Client: An arginine on a helix of my target, a YCII-related domain-containing protein, faces an 89-residue minibinder.

Target: MAATPQVDFALDTYECIVLYPGPSGRALPEETVQRLQAEHLHHMQALQRRGFILVDGSVDGPAREPDPPIGFGLARTGSVDDVRSVMEADPAVQAGLYRVDVLTFLCPAGSLEFPLAAKQR

Starting binder: MSEIIRKLAEDTLDELREVFRKVVEEGEELQPENVVTDAAPMVALVRQGPVDEDLRKEIIEVFEEGADLMDPEEEDGKRLREHIEELKQ

How do they meet?

Consultant: Every structure and binding outcome here is computed by a predictive model, not measured. That arginine is target R50, and L8, D11, T12 and E15 of the binder's first helix gather around it. The binder's second helix runs from target H42 past A89 to S85.

Client: Is the I4T+D38E mutant predicted to strengthen or weaken binding?

Consultant: Predicted to strengthen it, so it becomes the incumbent, the design we build on. In the first helix, binder T4 touches target F52 and T77 as isoleucine does. In the second, binder E38 keeps aspartate's hydrogen bond to target H42 and adds a salt bridge to R50. Glutamate's longer reach plausibly helps, though neither replacement is tested alone.

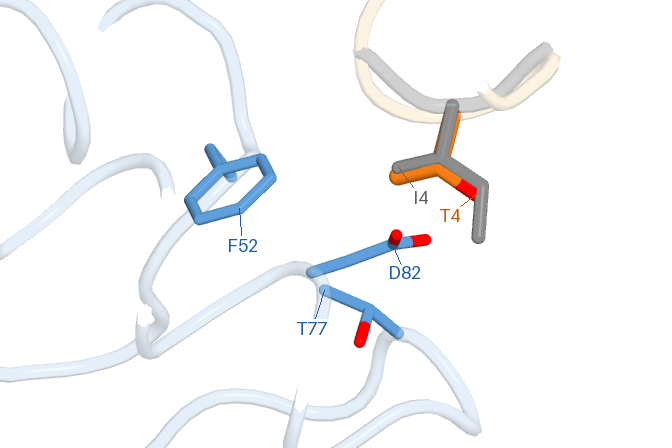
Binder I4T beside target F52, T77 and D82, with the old side chain gray, the new one orange and target residues blue. Each close-up shows one of several predicted models, with close polar atoms joined by dashes; a bond that most other predictions lack is treated as absent in the text.

Client: True or false: T12A+Q48Y makes it a weaker binder.

Consultant: True, it is predicted to be far weaker, with no reliable placement on the target. In the incumbent, T12 hydrogen-bonds to target R50, and Q48, on the second helix, to the side chain and backbone of target S85. Alanine lacks the hydroxyl, and tyrosine may fit poorly in glutamine's place. Either could be responsible.

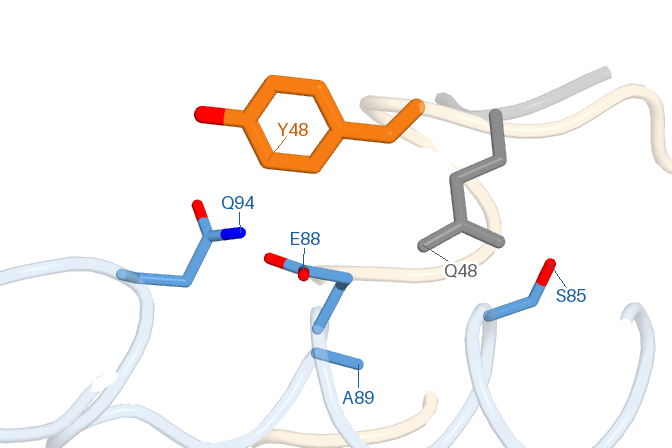
Binder Q48Y, overlaid on the incumbent's pose, with target S85, E88, A89 and Q94.

Client: Does N34D+R79N make it a weaker binder?

Consultant: Yes, weaker in the prediction. Binder N34, on the second helix, rests against target H42, while binder R79, on the fourth, forms a salt bridge with target E39 despite the nearby positive R35. Neither new residue keeps a steady contact, and gains elsewhere apparently fail to compensate.

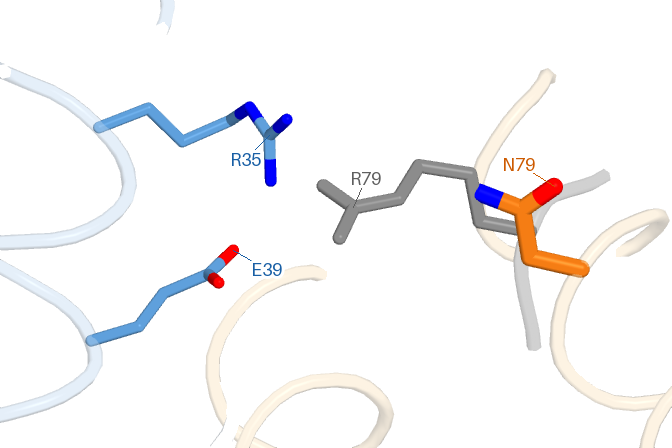
Binder R79N with target R35 and E39.

Client: If we make D52P, do we lose affinity?

Consultant: No, predicted affinity is about the same, and the incumbent stays. This binder loop position has no lasting contact with the target as either aspartate or proline, which probably explains the tolerance.

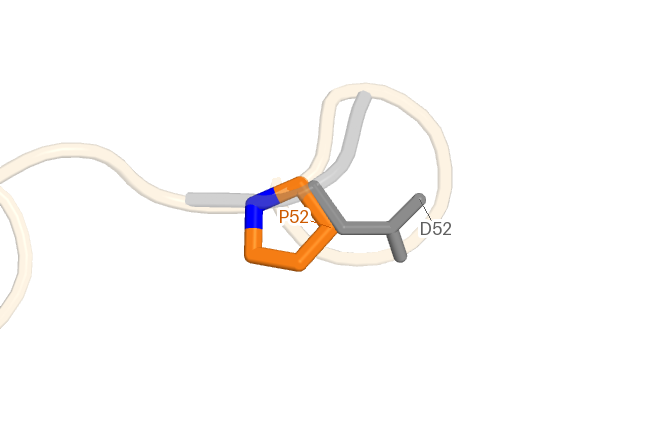
Binder D52P, with no target residue near enough to draw.

Client: Sort T12K+T37K into one of three bins: stronger, weaker or no change.

Consultant: Weaker, by a large predicted margin, and no dependable complex emerges. Binder T12 normally meets target R50, and binder T37, on the second helix, lies against target E39 and H42. Lysine at 12 could repel the arginine, while lysine at 37 may be too long for its site.

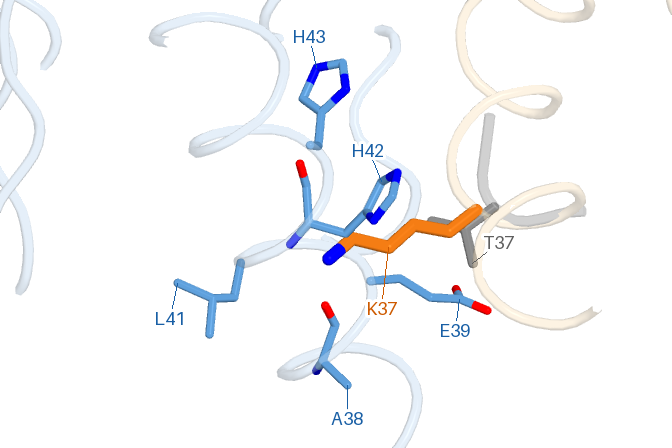
Binder T37K, overlaid on the incumbent's pose, with target E39, H42, H43 and their neighbours.

Client: True or false: E15Q strengthens binding.

Consultant: False; predicted binding gets weaker. Binder E15 forms salt bridges with target R49 and R50, whereas glutamine offers only a hydrogen bond to R50. Some contacts elsewhere shift too. Since the side chains are similar in size, this lone replacement suggests that the negative charge matters.

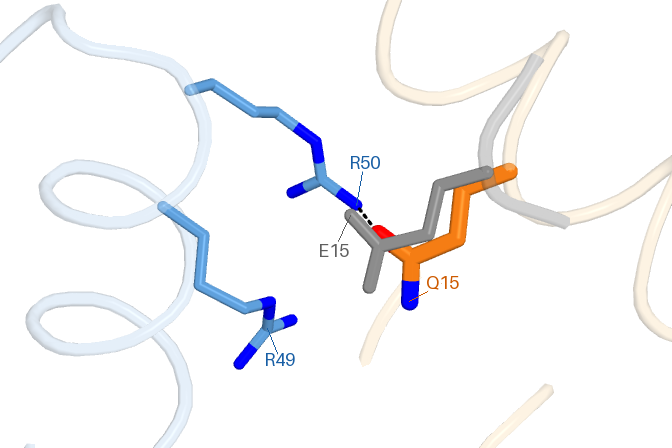
Binder E15Q with target R49 and R50.

Client: Is T12N+Q48I predicted to strengthen or weaken binding?

Consultant: Predicted to weaken it. Binder N12 preserves the hydrogen bond to target R50, but binder I48 trades the hydrogen bonds to target S85 for contact with E88 and A89. Losing that polar attachment is a plausible cost, although the asparagine may contribute.

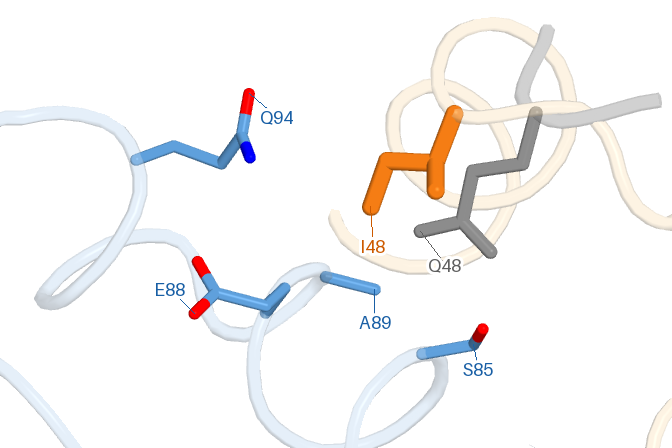
Binder Q48I with target S85, E88, A89 and Q94.

Client: True or false: T4Y makes it a weaker binder.

Consultant: True, modelled binding becomes far weaker. Binder T4 nestles against target F52 and T77, while tyrosine touches only T77. Both isoleucine and threonine reach F52, so I infer that this spot suits a compact, branched side chain better than a large ring.

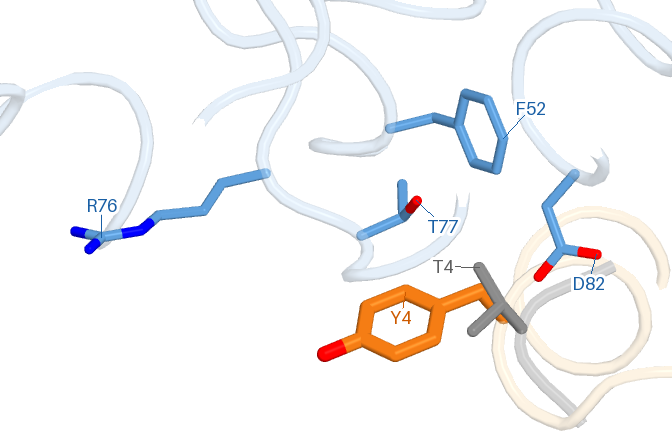
Binder T4Y with target F52, R76, T77 and D82.

Client: Does L8R+T37H weaken binding?

Consultant: Yes, the prediction is much weaker, with no trustworthy bound arrangement. Binder L8 sits in a largely nonpolar patch formed by target L47, F52 and V86, alongside R50. Arginine would bring a charge into that patch, next to another positive charge. Histidine at binder 37 might also crowd target E39 and H42, so the blame cannot be assigned.

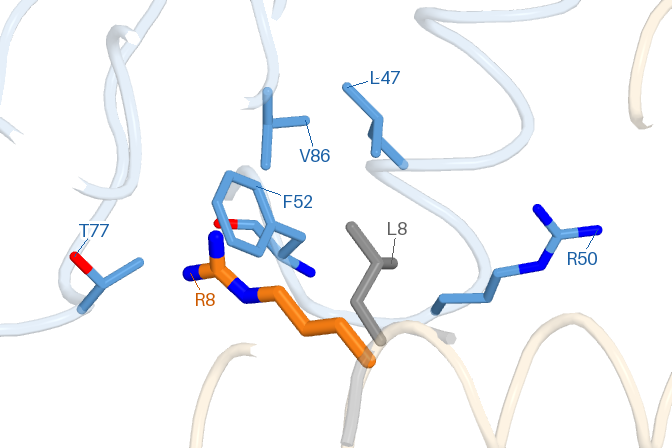
Binder L8R, overlaid on the incumbent's pose, with target L47, R50, F52, T77 and V86.

Client: If we make S2N+A44R, do we lose affinity?

Consultant: Yes, predicted affinity falls sharply. In the binder's opening loop, N2 keeps serine's hydrogen bond to target D82. On the second helix, R44 keeps alanine's contact with target A89 and adds a hydrogen bond to Q94. However, binder I5 loses target V86, binder P41 loses target P91, and binder Q48 loses a hydrogen bond to target S85. The larger side chains may unsettle the wider fit.

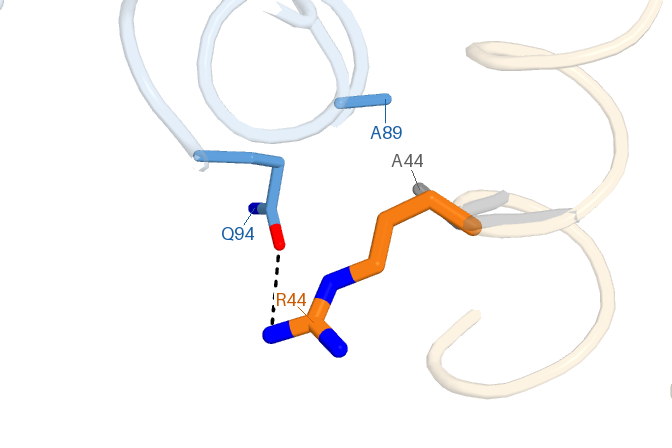
Binder A44R with target A89 and Q94.

Client: Which bin does P41V belong in: stronger, weaker or no change?

Consultant: Stronger, as predicted, and it joins I4T+D38E in the new incumbent. Binder V41 touches the same target residues as proline, H43, A89 and P91, while binder N34 gains a hydrogen bond to target H42. Valine restores a backbone hydrogen-bond donor within the second helix, which may let the helix sit better while staying nonpolar.

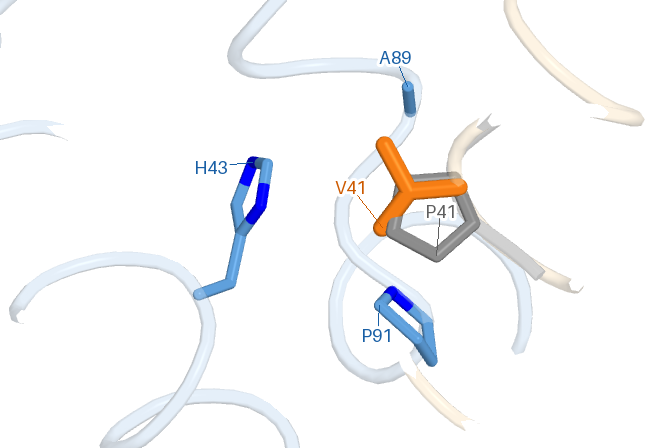
Binder P41V with target H43, A89 and P91.

Client: True or false: P50K strengthens binding.

Consultant: False; computed binding is essentially unchanged, so the incumbent stays. This binder loop proline has no steady target partner, and lysine reaches target S85. Meanwhile, binder I5 and V41 lose target V86 and P91 respectively, and binder Q48 loses a hydrogen bond to S85, perhaps cancelling any benefit.

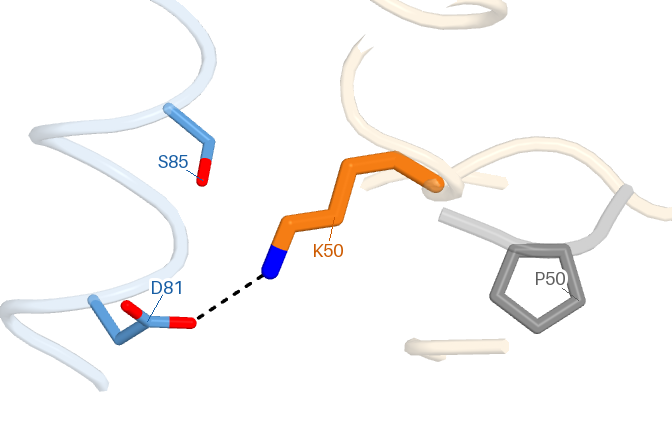
Binder P50K, with the old binder overlaid on the new pose, beside target D81 and S85.

Client: Is T12D+Q48D predicted to strengthen or weaken binding?

Consultant: Predicted to weaken it. Binder D12 exchanges threonine's hydrogen bond for a salt bridge with target R50. Binder D48 still hydrogen-bonds to target S85 but loses glutamine's backbone bond and snug contact there. Aspartate's short reach, or its poor fit in helices, may outweigh the new charge pairing.

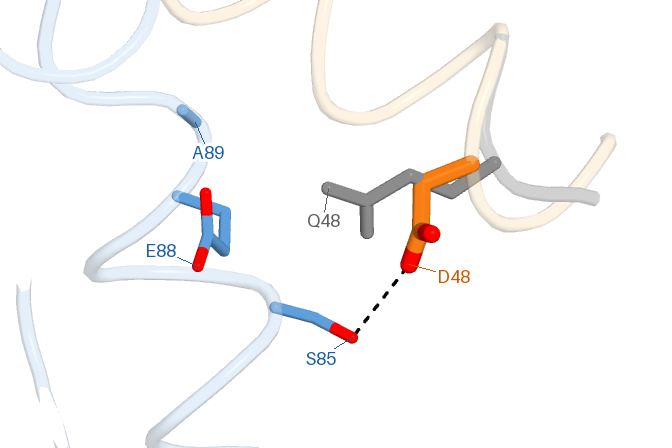
Binder Q48D with target S85, E88 and A89.

Client: True or false: E15R+R79N makes it a weaker binder.

Consultant: True, this mutant is expected to bind more weakly. Binder R15 touches target R49 and R50, but puts positive charge where glutamate forms salt bridges. Binder N79 again gives up the bridge to target E39. Both probably cost something, and E15Q independently supports keeping an acid at 15.

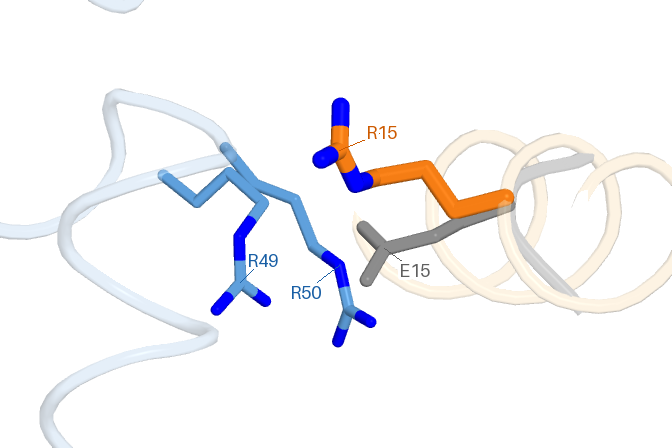
Binder E15R with target R49 and R50.

Client: Does S2D weaken binding?

Consultant: No, predicted binding barely shifts, and the replacement is not carried forward. Binder S2 hydrogen-bonds to target D82, whereas aspartate sets a like charge beside it. The contacts don't explain the tolerance, though a loop at the chain's end may adjust easily.

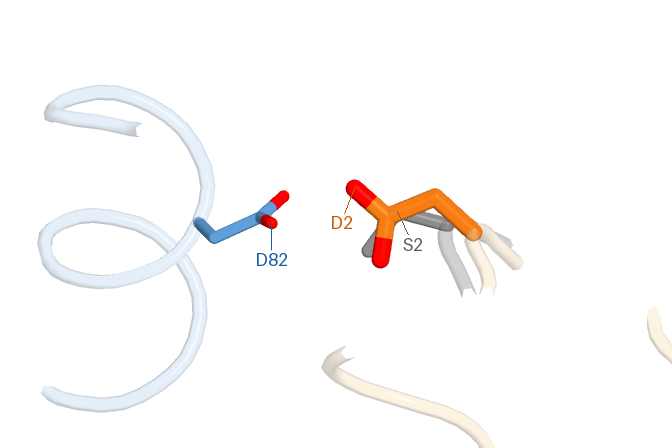
Binder S2D with target D82.

Client: If we make T37L+K57E, do we lose affinity?

Consultant: Yes, modelled affinity falls. Binder L37 keeps target E39 and H42 and reaches P91, but binder V41 loses target A89 and P91, and binder E38 no longer lies snugly against H42. Leucine may displace its neighbours. Binder position 57, on the third helix, has no steady target contact either way, though its charge reversal could act indirectly.

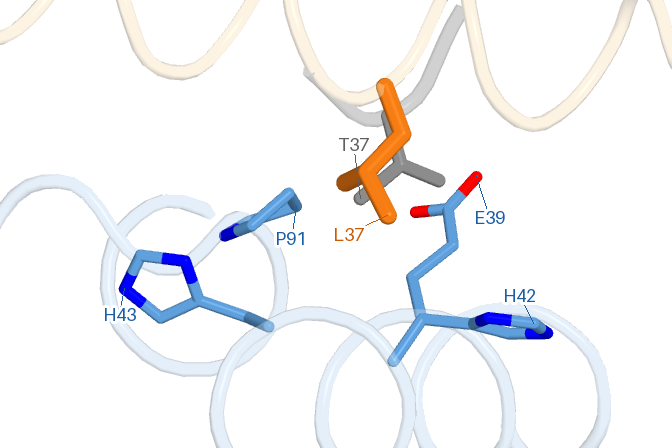
Binder T37L with target E39, H42, H43 and P91.

Client: Which design comes out best overall?

Consultant: I4T+D38E+P41V, which is predicted to bind far better than the start and has a confidently modelled interface.

Final binder: MSETIRKLAEDTLDELREVFRKVVEEGEELQPENVVTEAAVMVALVRQGPVDEDLRKEIIEVFEEGADLMDPEEEDGKRLREHIEELKQ

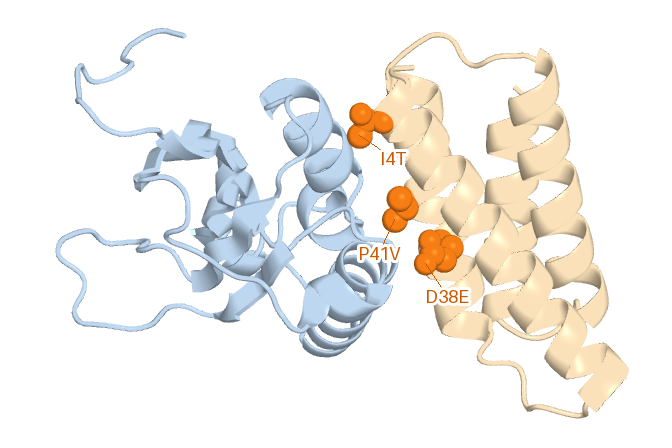
The whole final complex, with the target pale blue, the binder pale orange and the side chains changed by I4T+D38E+P41V as orange spheres.

Client: So what does this target want from a binder?

Consultant: The predictions favor acidic side chains facing the target's arginines: binder E15 for R49 and R50, and binder E38 spanning R50 and H42. They also favor a close fit from modest side chains, with binder T4 against target F52, binder I5 and L8 at the nonpolar patch around target V86, and binder V41, A44 and L45 around target A89.

They support keeping binder T12, N34, T37, Q48 and R79 as polar partners for target R50, H42, E39 and S85, although those positions change only in paired replacements. Binder loop positions 2, 50 and 52 look more forgiving.

They argue against a bulky ring at binder 4 or removing the acid at 15 and, less certainly, against positive charge at 8 or 12 and larger side chains at 37 or 44. An added contact seems worth having only when the surrounding fit survives.